Mutating a minibinder against a Mycobacterium haemophilum membrane protein

The target is a membrane protein from Mycobacterium haemophilum, or possibly one domain of it. Its binding site is a face of beta strands, bordered by loops and a helical segment, that mixes methionine and aromatic side chains with charged ones.

Target sequence: MNWTTVAGSLATCVMTIAATPAAPLPSAHAKNGDTHVTGEGLEQTLDCNDSTLMVDGTANIVTAKGTCWAVTLMGSSNTVIADTVINDITVYGWDQTVFFHNGEPFIKDRGRELGMVNRLQRVPG

Starting minibinder, 65 residues: EIFEFLKKNYDLKVFYDKRDDLDETIVIFAQKEDKKGNLYGPIFRFSRKNGKDTLYSIAQFKKKQ

Modelled complex:
């Protein structure tokens, strides 16, 4: 009885999890172009609207609401605070920060390969 | 090409990356060192599509040693 319950639970959990739409992510295709923030010391709040957010420059602060397909930073000391990032976060340069609340993006820190320091982290909230 | 000029004046680091379902992205760090040992220089990003490279963006970086 006890061991049958354990075996039944494993099989049931596997079928239930496999049949559960716990990962209903078939919408991983809609990319709505690119959203650019290019400048020095800009501070913007915007709706990513399923676009790729491209931040080029120095010391820009971008609060990206909604869903970003991806986030790409190029430069120095840029900061992005994003609600959701789907595909990837890619950073070129130094002292850059991406905080995101949701999503499972692939993290590509090209600055780190050159000995530069960036902070690319999921955060609560 | 512009690589020839950059090679003579900067220490180059080149990355080849893929973006979504597009062709390649080429990112070039052109580095110099100032008198205090700080690394600085431009970063170029090119989009490669159908064998053609198009300048997509330019940024600057400074790394304090």
């Amino acid at each position: 009885m006890n061991w049958t319950t354990v075996a039944g639970s494993l099989a049931t959990c596997v079928m239930t999890i496999a049949a559960t739409p716990a990962a209903p992510l078939p919408s991983a295709h809609a990319k709505n172009g690119d959203t650019h923030v290019t400048g020095e010391g800009l501070e913007q709040t915007l709706d990513c609207n399923d676009s790729t957010l491209m931040v080029d420059g120095t010391a820009n602060i971008v609060t990206a609401k909604g869903t970003c397909w991806a986030v790409t930073l190029m430069g120095s000391s840029n900061t992005v605070i994003a609600d959701t990032v789907i595909n990837d976060i890619t950073v070129y340069g130094w002292d850059q920060t991406v905080f995101f609340h949701n999503g499972e993006p692939f993290i590509k820190d090209r600055g780190r390969e050159l000995g530069m320091v960036n902070r690319l982290q999921r955060v609560p909230g | 090409e512009i690589f020839e000029f950059l090679k003579k004046n900067y220490d180059l680091k080149v990355f080849y990356d893929k973006r979504d379902d597009l062709d390649e992205t080429i990112v070039i760090f052109a580095q110099k060192e100032d008198k205090k040992g700080n690394l600085y220089g431009p970063i170029f990003r090119f989009s490669r599509k159908n064998g053609k490279d198009t300048l997509y963006s330019i940024a600057q970086f400074k790394k304090k040693q």

All structures here are predicted, and every binding outcome is computed from their interfaces rather than measured. Each design mutates the current lead, the best binder so far, beginning with the starting sequence.

Design 1. Binder Phe15 rests on target Arg110, Glu113 and Leu114, Val27 on target Tyr92, and Phe61 on target Met116. If we make F15W, V27I and F61L, do we lose predicted affinity? Result: No, we gain a great deal. Trp15 reaches target Tyr92 and hydrogen-bonds to Glu113, Ile27 adds target Met74, and Leu61 adds target Gly75 and Gly93. The pose shifts, bringing binder Asp21 against target Ala28. Fuller packing and the indole hydrogen bond probably help, though this design cannot separate their effects. All three mutations carry forward.

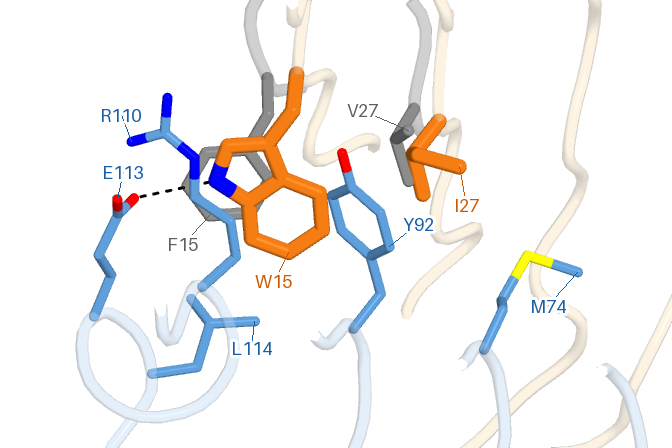
F15W and V27I near target Met74, Tyr92 and Glu113, with old side chains gray, new ones orange and target residues blue. Here and below, any dashes link polar atoms that lie close in one sampled model; only those that persist from model to model count as bonds in the text.

Design 2. Binder Asp21 lies along target Ser27, Ala28 and His29, hydrogen-bonding to Ala28 and His29. What does D21F do to the modelled strength of the complex? Result: It weakens it. Phe21 finds no stable partner, and binder Leu22 leaves target His29. This target loop seems to suit a small hydrogen-bond acceptor better than a bulky ring.

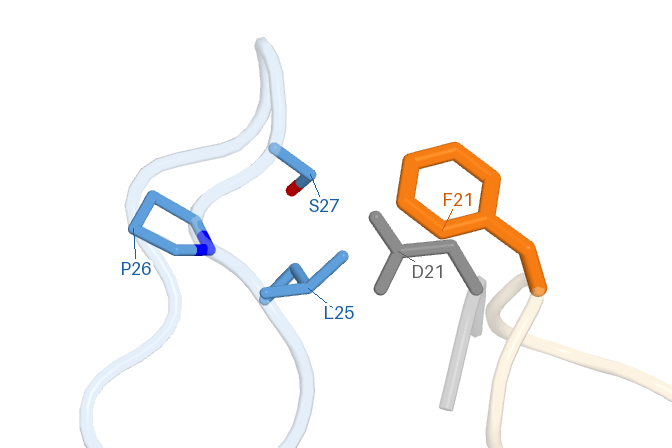
D21F near target Leu25, Pro26 and Ser27, with the old binder laid onto the new pose.

Design 3. Binder Lys62 only grazes target Trp94. Does K62R improve predicted binding? Result: No, it is roughly neutral, and the current lead stays. Arg62 hydrogen-bonds to target Ser76 and Trp94 through its backbone, which may be why exchanging one long, positive side chain for another matters little.

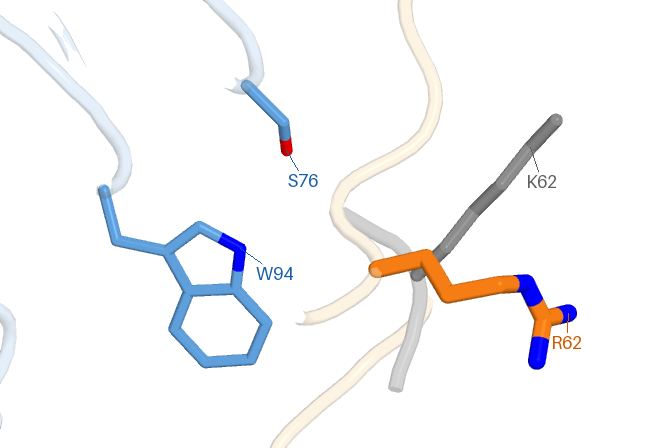
K62R beside target Ser76 and Trp94.

Design 4. Binder Leu39 touches target Leu114, and Ala59 brushes target Gly57, Met74 and Gly75. Binder Arg45 lies on target Met74, with a salt bridge to Asp56 and a hydrogen bond to Thr72. How should the L39I, R45V, A59S variant rank against the current lead in predicted binding? Result: Far below it. In a shifted pose, Ile39 meets target Trp94, Ser59 meets target Asp56, and Val45 keeps only target Met74. Losing arginine's polar bonds is one plausible cause.

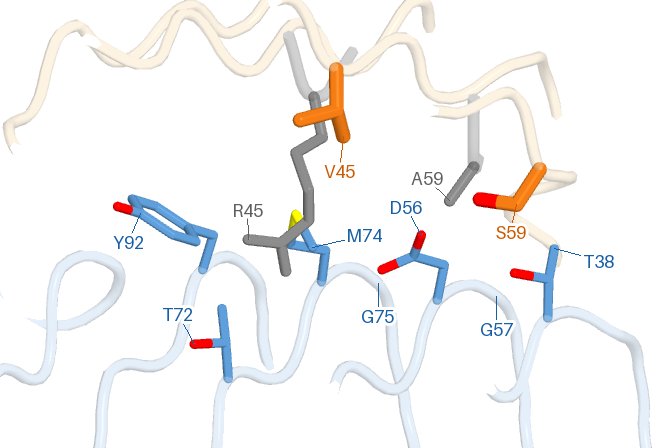
R45V and A59S near target Asp56, Gly57, Thr72 and Met74.

Design 5. Binder Leu61 sits against target Gly75, Gly93 and Met116. If we make L61V, do we lose computed affinity? Result: No, we gain it. Val61 keeps target Met116 and picks up Trp94, while binder Ala59 settles on target Met74 and binder Lys62 on target Thr58. The shorter, strand-favoring valine probably lets this stretch fit more closely. This design becomes the current lead.

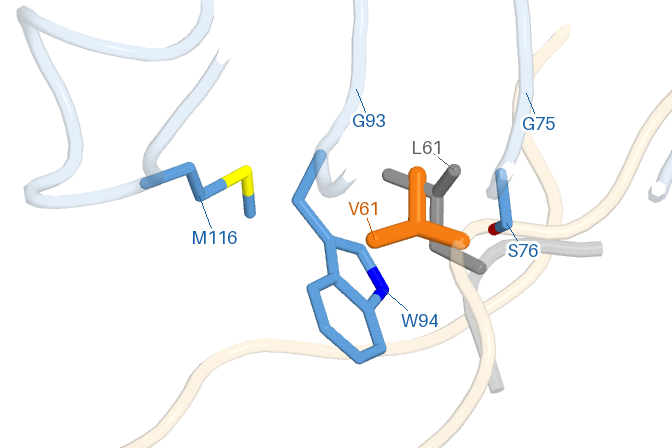
L61V among target Gly75, Gly93, Trp94 and Met116.

Design 6. Binder Arg19 pairs with target Asp34 and touches Met54, binder Asp20 meets target His29, and binder Arg45 holds target Asp56, Thr72 and Met74. What do R19Y, D20E and R45I do to the predicted strength of the complex? Result: They weaken it greatly. The binder cannot be placed reliably, so its new contacts are unknown. Removing the arginines that face target aspartates is a likely contributor.

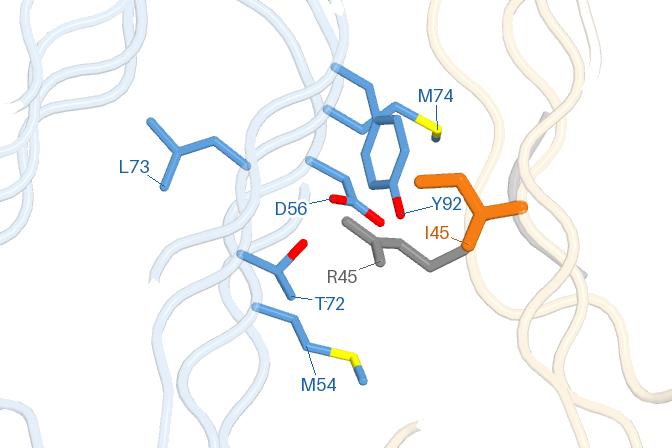
R45I near target Asp56, Thr72 and Met74, with the variant laid onto the earlier pose.

Design 7. Binder Lys62 now touches target Thr58 and Ser76, and its backbone bonds to target Ser76 and Trp94. Does K62F improve modelled binding? Result: No, it makes it worse. Phe62 retains these contacts except the bond to Trp94. Since arginine is tolerated, this loop position may prefer a flexible, charged side chain.

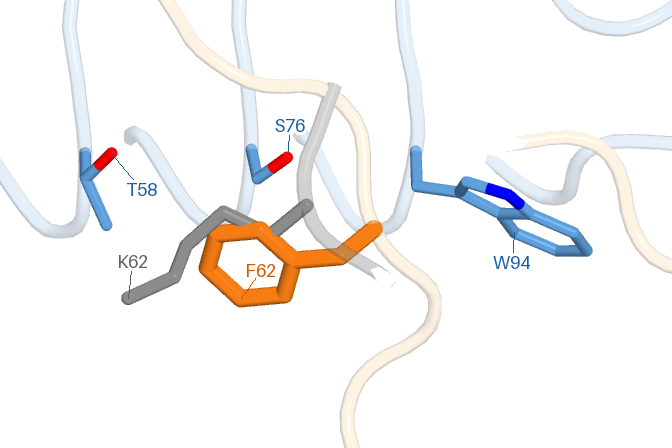
K62F beside target Thr58, Ser76 and Trp94.

Design 8. Binder Ser57 sits against target Asp56 and hydrogen-bonds to it. Where does S57K rank against the current lead in expected binding? Result: Far below it. The binder adopts a different pose, and Lys57 makes no lasting contact, although its charge complements aspartate. The space probably fits a short hydroxyl side chain but not a long lysine.

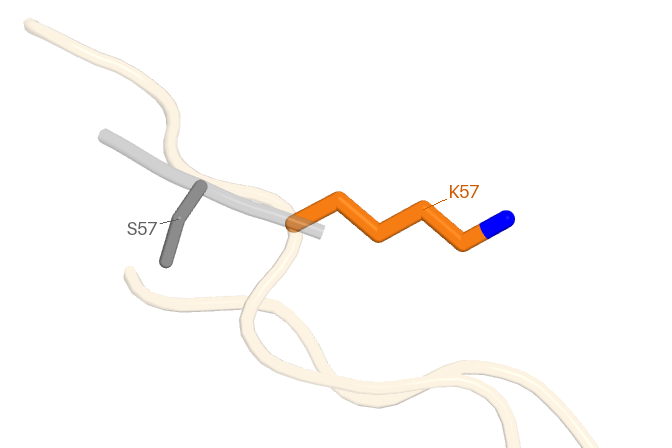
S57K, with the old binder laid onto the new pose.

Design 9. Binder Asp21 bonds to target Ala28 and His29, Leu22 touches that same histidine, and Ile27 spans target Met74 and Tyr92. If we make D21M, L22Q and I27T, do we lose predicted affinity? Result: Yes, it falls sharply. The pose shifts, and Met21 and Gln22 have no steady partners. Thr27 hydrogen-bonds to target Tyr92 but gives up Met74. Both the released loop and the thinner hydrophobic packing may contribute.

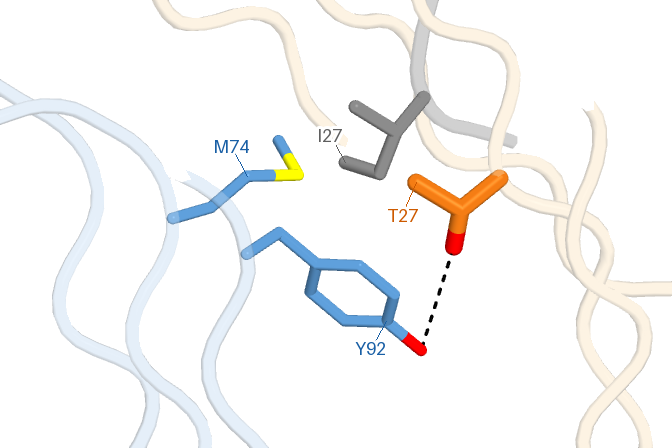
I27T beside target Met74 and Tyr92.

Design 10. Binder Trp15 nestles against target Tyr92, Arg110 and Leu114 and hydrogen-bonds to Glu113. What does the reversion W15F do to the computed strength of the complex? Result: It weakens it greatly. Phe15 still touches the target helix but loses Tyr92 and the hydrogen bond, and the shifted pose separates binder Asp21 from target Ala28. This lone mutation isolates the value of tryptophan, whose larger ring and NH group probably help set the pose.

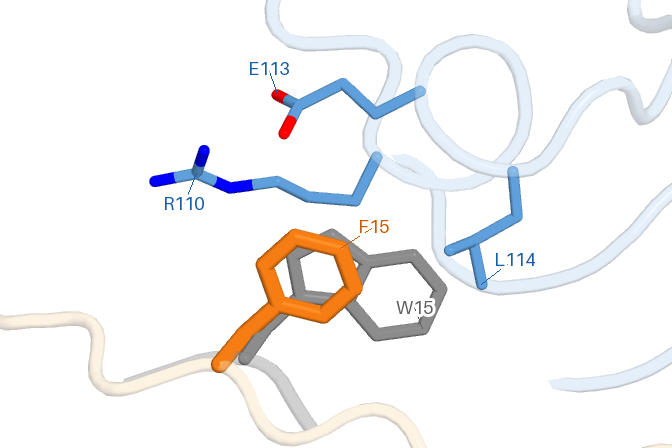
W15F near target Arg110, Glu113 and Leu114, with the old binder laid onto the new pose.

Design 11. Binder Lys63 makes only glancing contact with target Trp94. Does K63V improve predicted binding? Result: No, it worsens it. Val63 has no consistent contact, and binder Lys62 loses its packing against target Thr58 and Ser76, although binder Lys64 gains a salt bridge to target Asp95. The cost may be indirect, through rearrangement of the binder's tail.

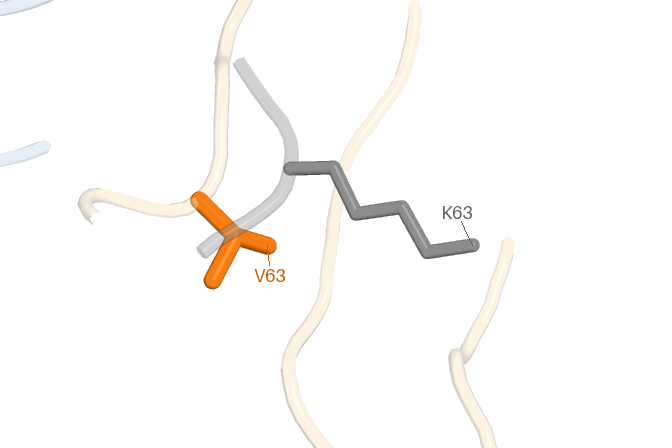
K63V, with no target residue near enough to draw.

Design 12. Binder Asp21 holds target Ala28 and His29, Ile27 covers target Met74 and Tyr92, and Arg45 engages target Asp56, Thr72 and Met74. How should the D21V, I27W, R45N variant rank in modelled binding? Result: Far below the current lead. The pose shifts, with Trp27 keeping the same partners, Val21 disengaging and Asn45 retaining only target Met74. Lost polar bonds are a likely cause, though crowding by Trp27 is also possible.

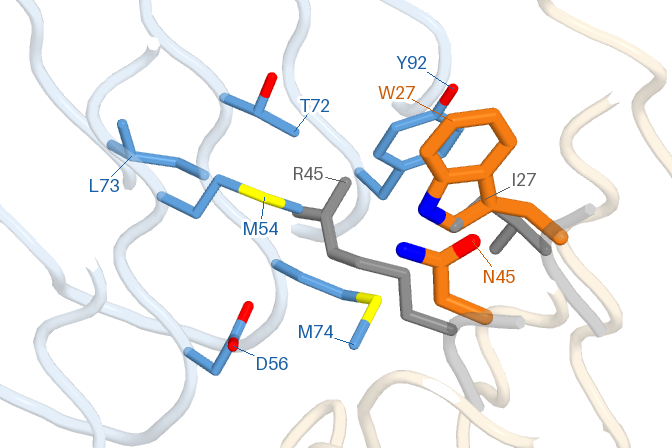
R45N and I27W near target Asp56, Thr72, Met74 and Tyr92.

Design 13. Binder Trp15 links target Tyr92 to the helix, Ala59 lies on target Gly57 and Met74, and Val61 on target Trp94 and Met116. If we make W15F, A59T and V61F, do we lose expected affinity? Result: Yes, it drops steeply. In a shifted pose, Phe15 packs broadly but lacks the bond to target Glu113, Thr59 moves to target Asp56, and Phe61 trades target Met116 for Gly75. W15F is costly alone, so the effect of the other mutations is uncertain.

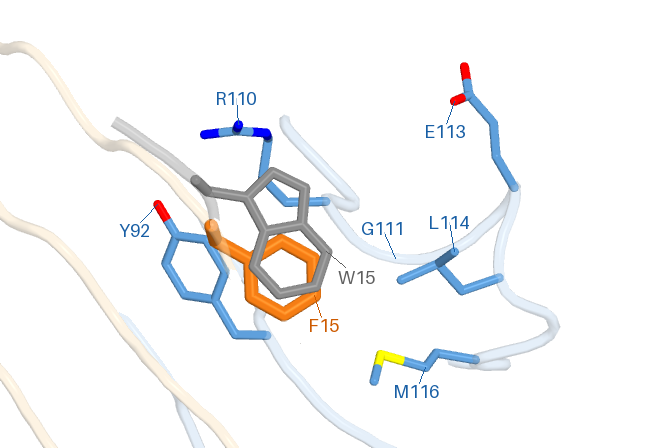
W15F among target Tyr92, Arg110, Glu113, Leu114 and Met116.

Design 14. Binder Asp20 touches target His29, Arg45 bonds to target Asp56 and Thr72, and Ile58 skims target Met74. What do D20N, R45I and I58G do to the predicted strength of the complex? Result: They weaken it. Asn20 hydrogen-bonds to target Thr52, Ile45 rests on target Met54 and Met74, and Gly58 makes little contact. Hydrophobic packing may not repay the lost salt bridge, and glycine may also loosen the binder's strand.

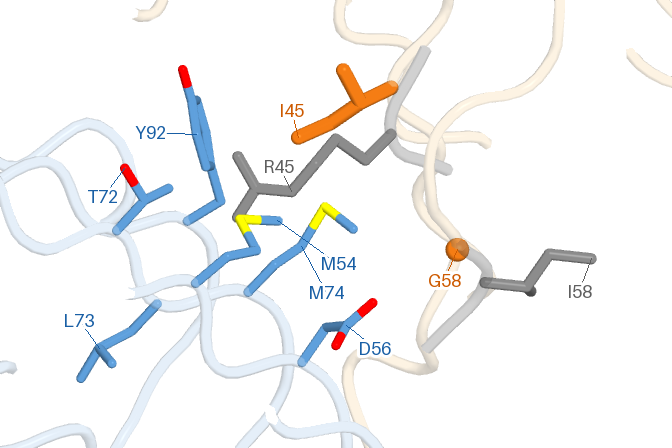
R45I and I58G near target Met54, Asp56, Thr72 and Met74.

Design 15. Binder Lys63 lies just within reach of target Trp94. Does K63F improve computed binding? Result: No, it makes it worse. Phe63 packs against target Trp94 and Met116, while binder Lys62 loses its packing with target Ser76. These contacts do not clearly explain the decline.

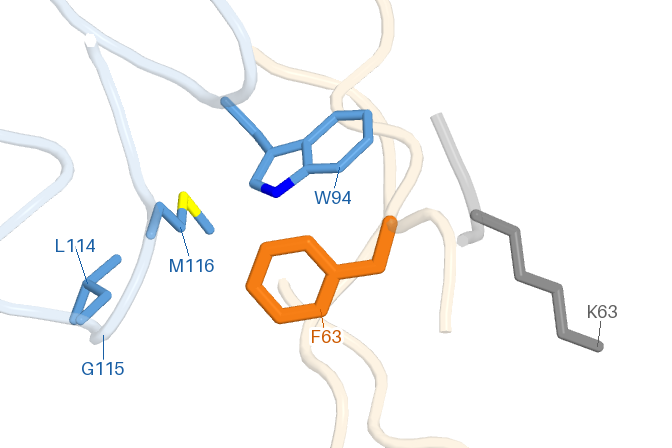
K63F near target Trp94, Leu114, Gly115 and Met116.

Design 16. Binder Ile43 leans on target Met74. How should I43H rank against the current lead in predicted binding? Result: Far below it. No dependable pose emerges from which to read contacts. A polar imidazole is probably a poor substitute for isoleucine against methionine, and it could also disturb the binder's own packing.

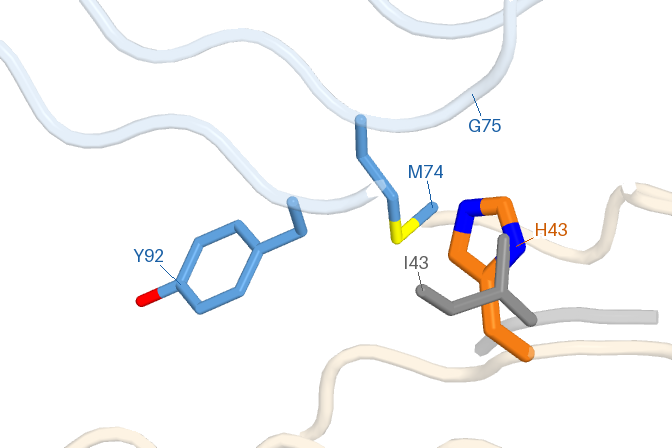
I43H near target Met74, Gly75 and Tyr92, with the variant laid onto the earlier pose.

The best overall is design 5, which differs from the start by F15W, V27I and F61V. It is predicted to bind far better than the starting binder, and its interface is modelled with confidence.

Final sequence: EIFEFLKKNYDLKVWYDKRDDLDETIIIFAQKEDKKGNLYGPIFRFSRKNGKDTLYSIAQVKKKQ

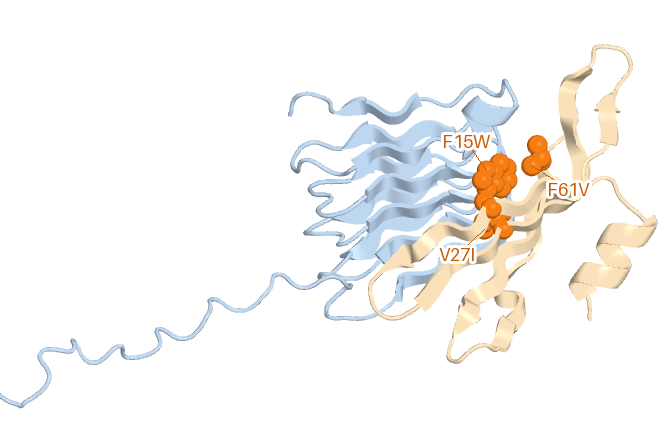
The final complex, with the target pale blue, the binder pale orange and side chains that differ from the start as orange spheres.

What does this target want from a binder? The predictions favor tryptophan at binder position 15, packing on target Tyr92 and the helix while bonding to Glu113. They favor isoleucine at 43 against target Met74, valine over leucine at 61 beside target Trp94 and Met116, and a small serine at 57 facing target Asp56. Isoleucine at 27 appears to suit target Met74 and Tyr92, though it is never tested alone.

Around that center, they favor binder Asp21 against target Ala28 and His29. Binder Arg19 and Arg45, opposite target Asp34 and Asp56, also look worth keeping, on evidence from combined mutations only. The predictions argue against phenylalanine at 15, histidine at 43, lysine at 57, and hydrophobic replacements at binder loop positions 21, 62 and 63.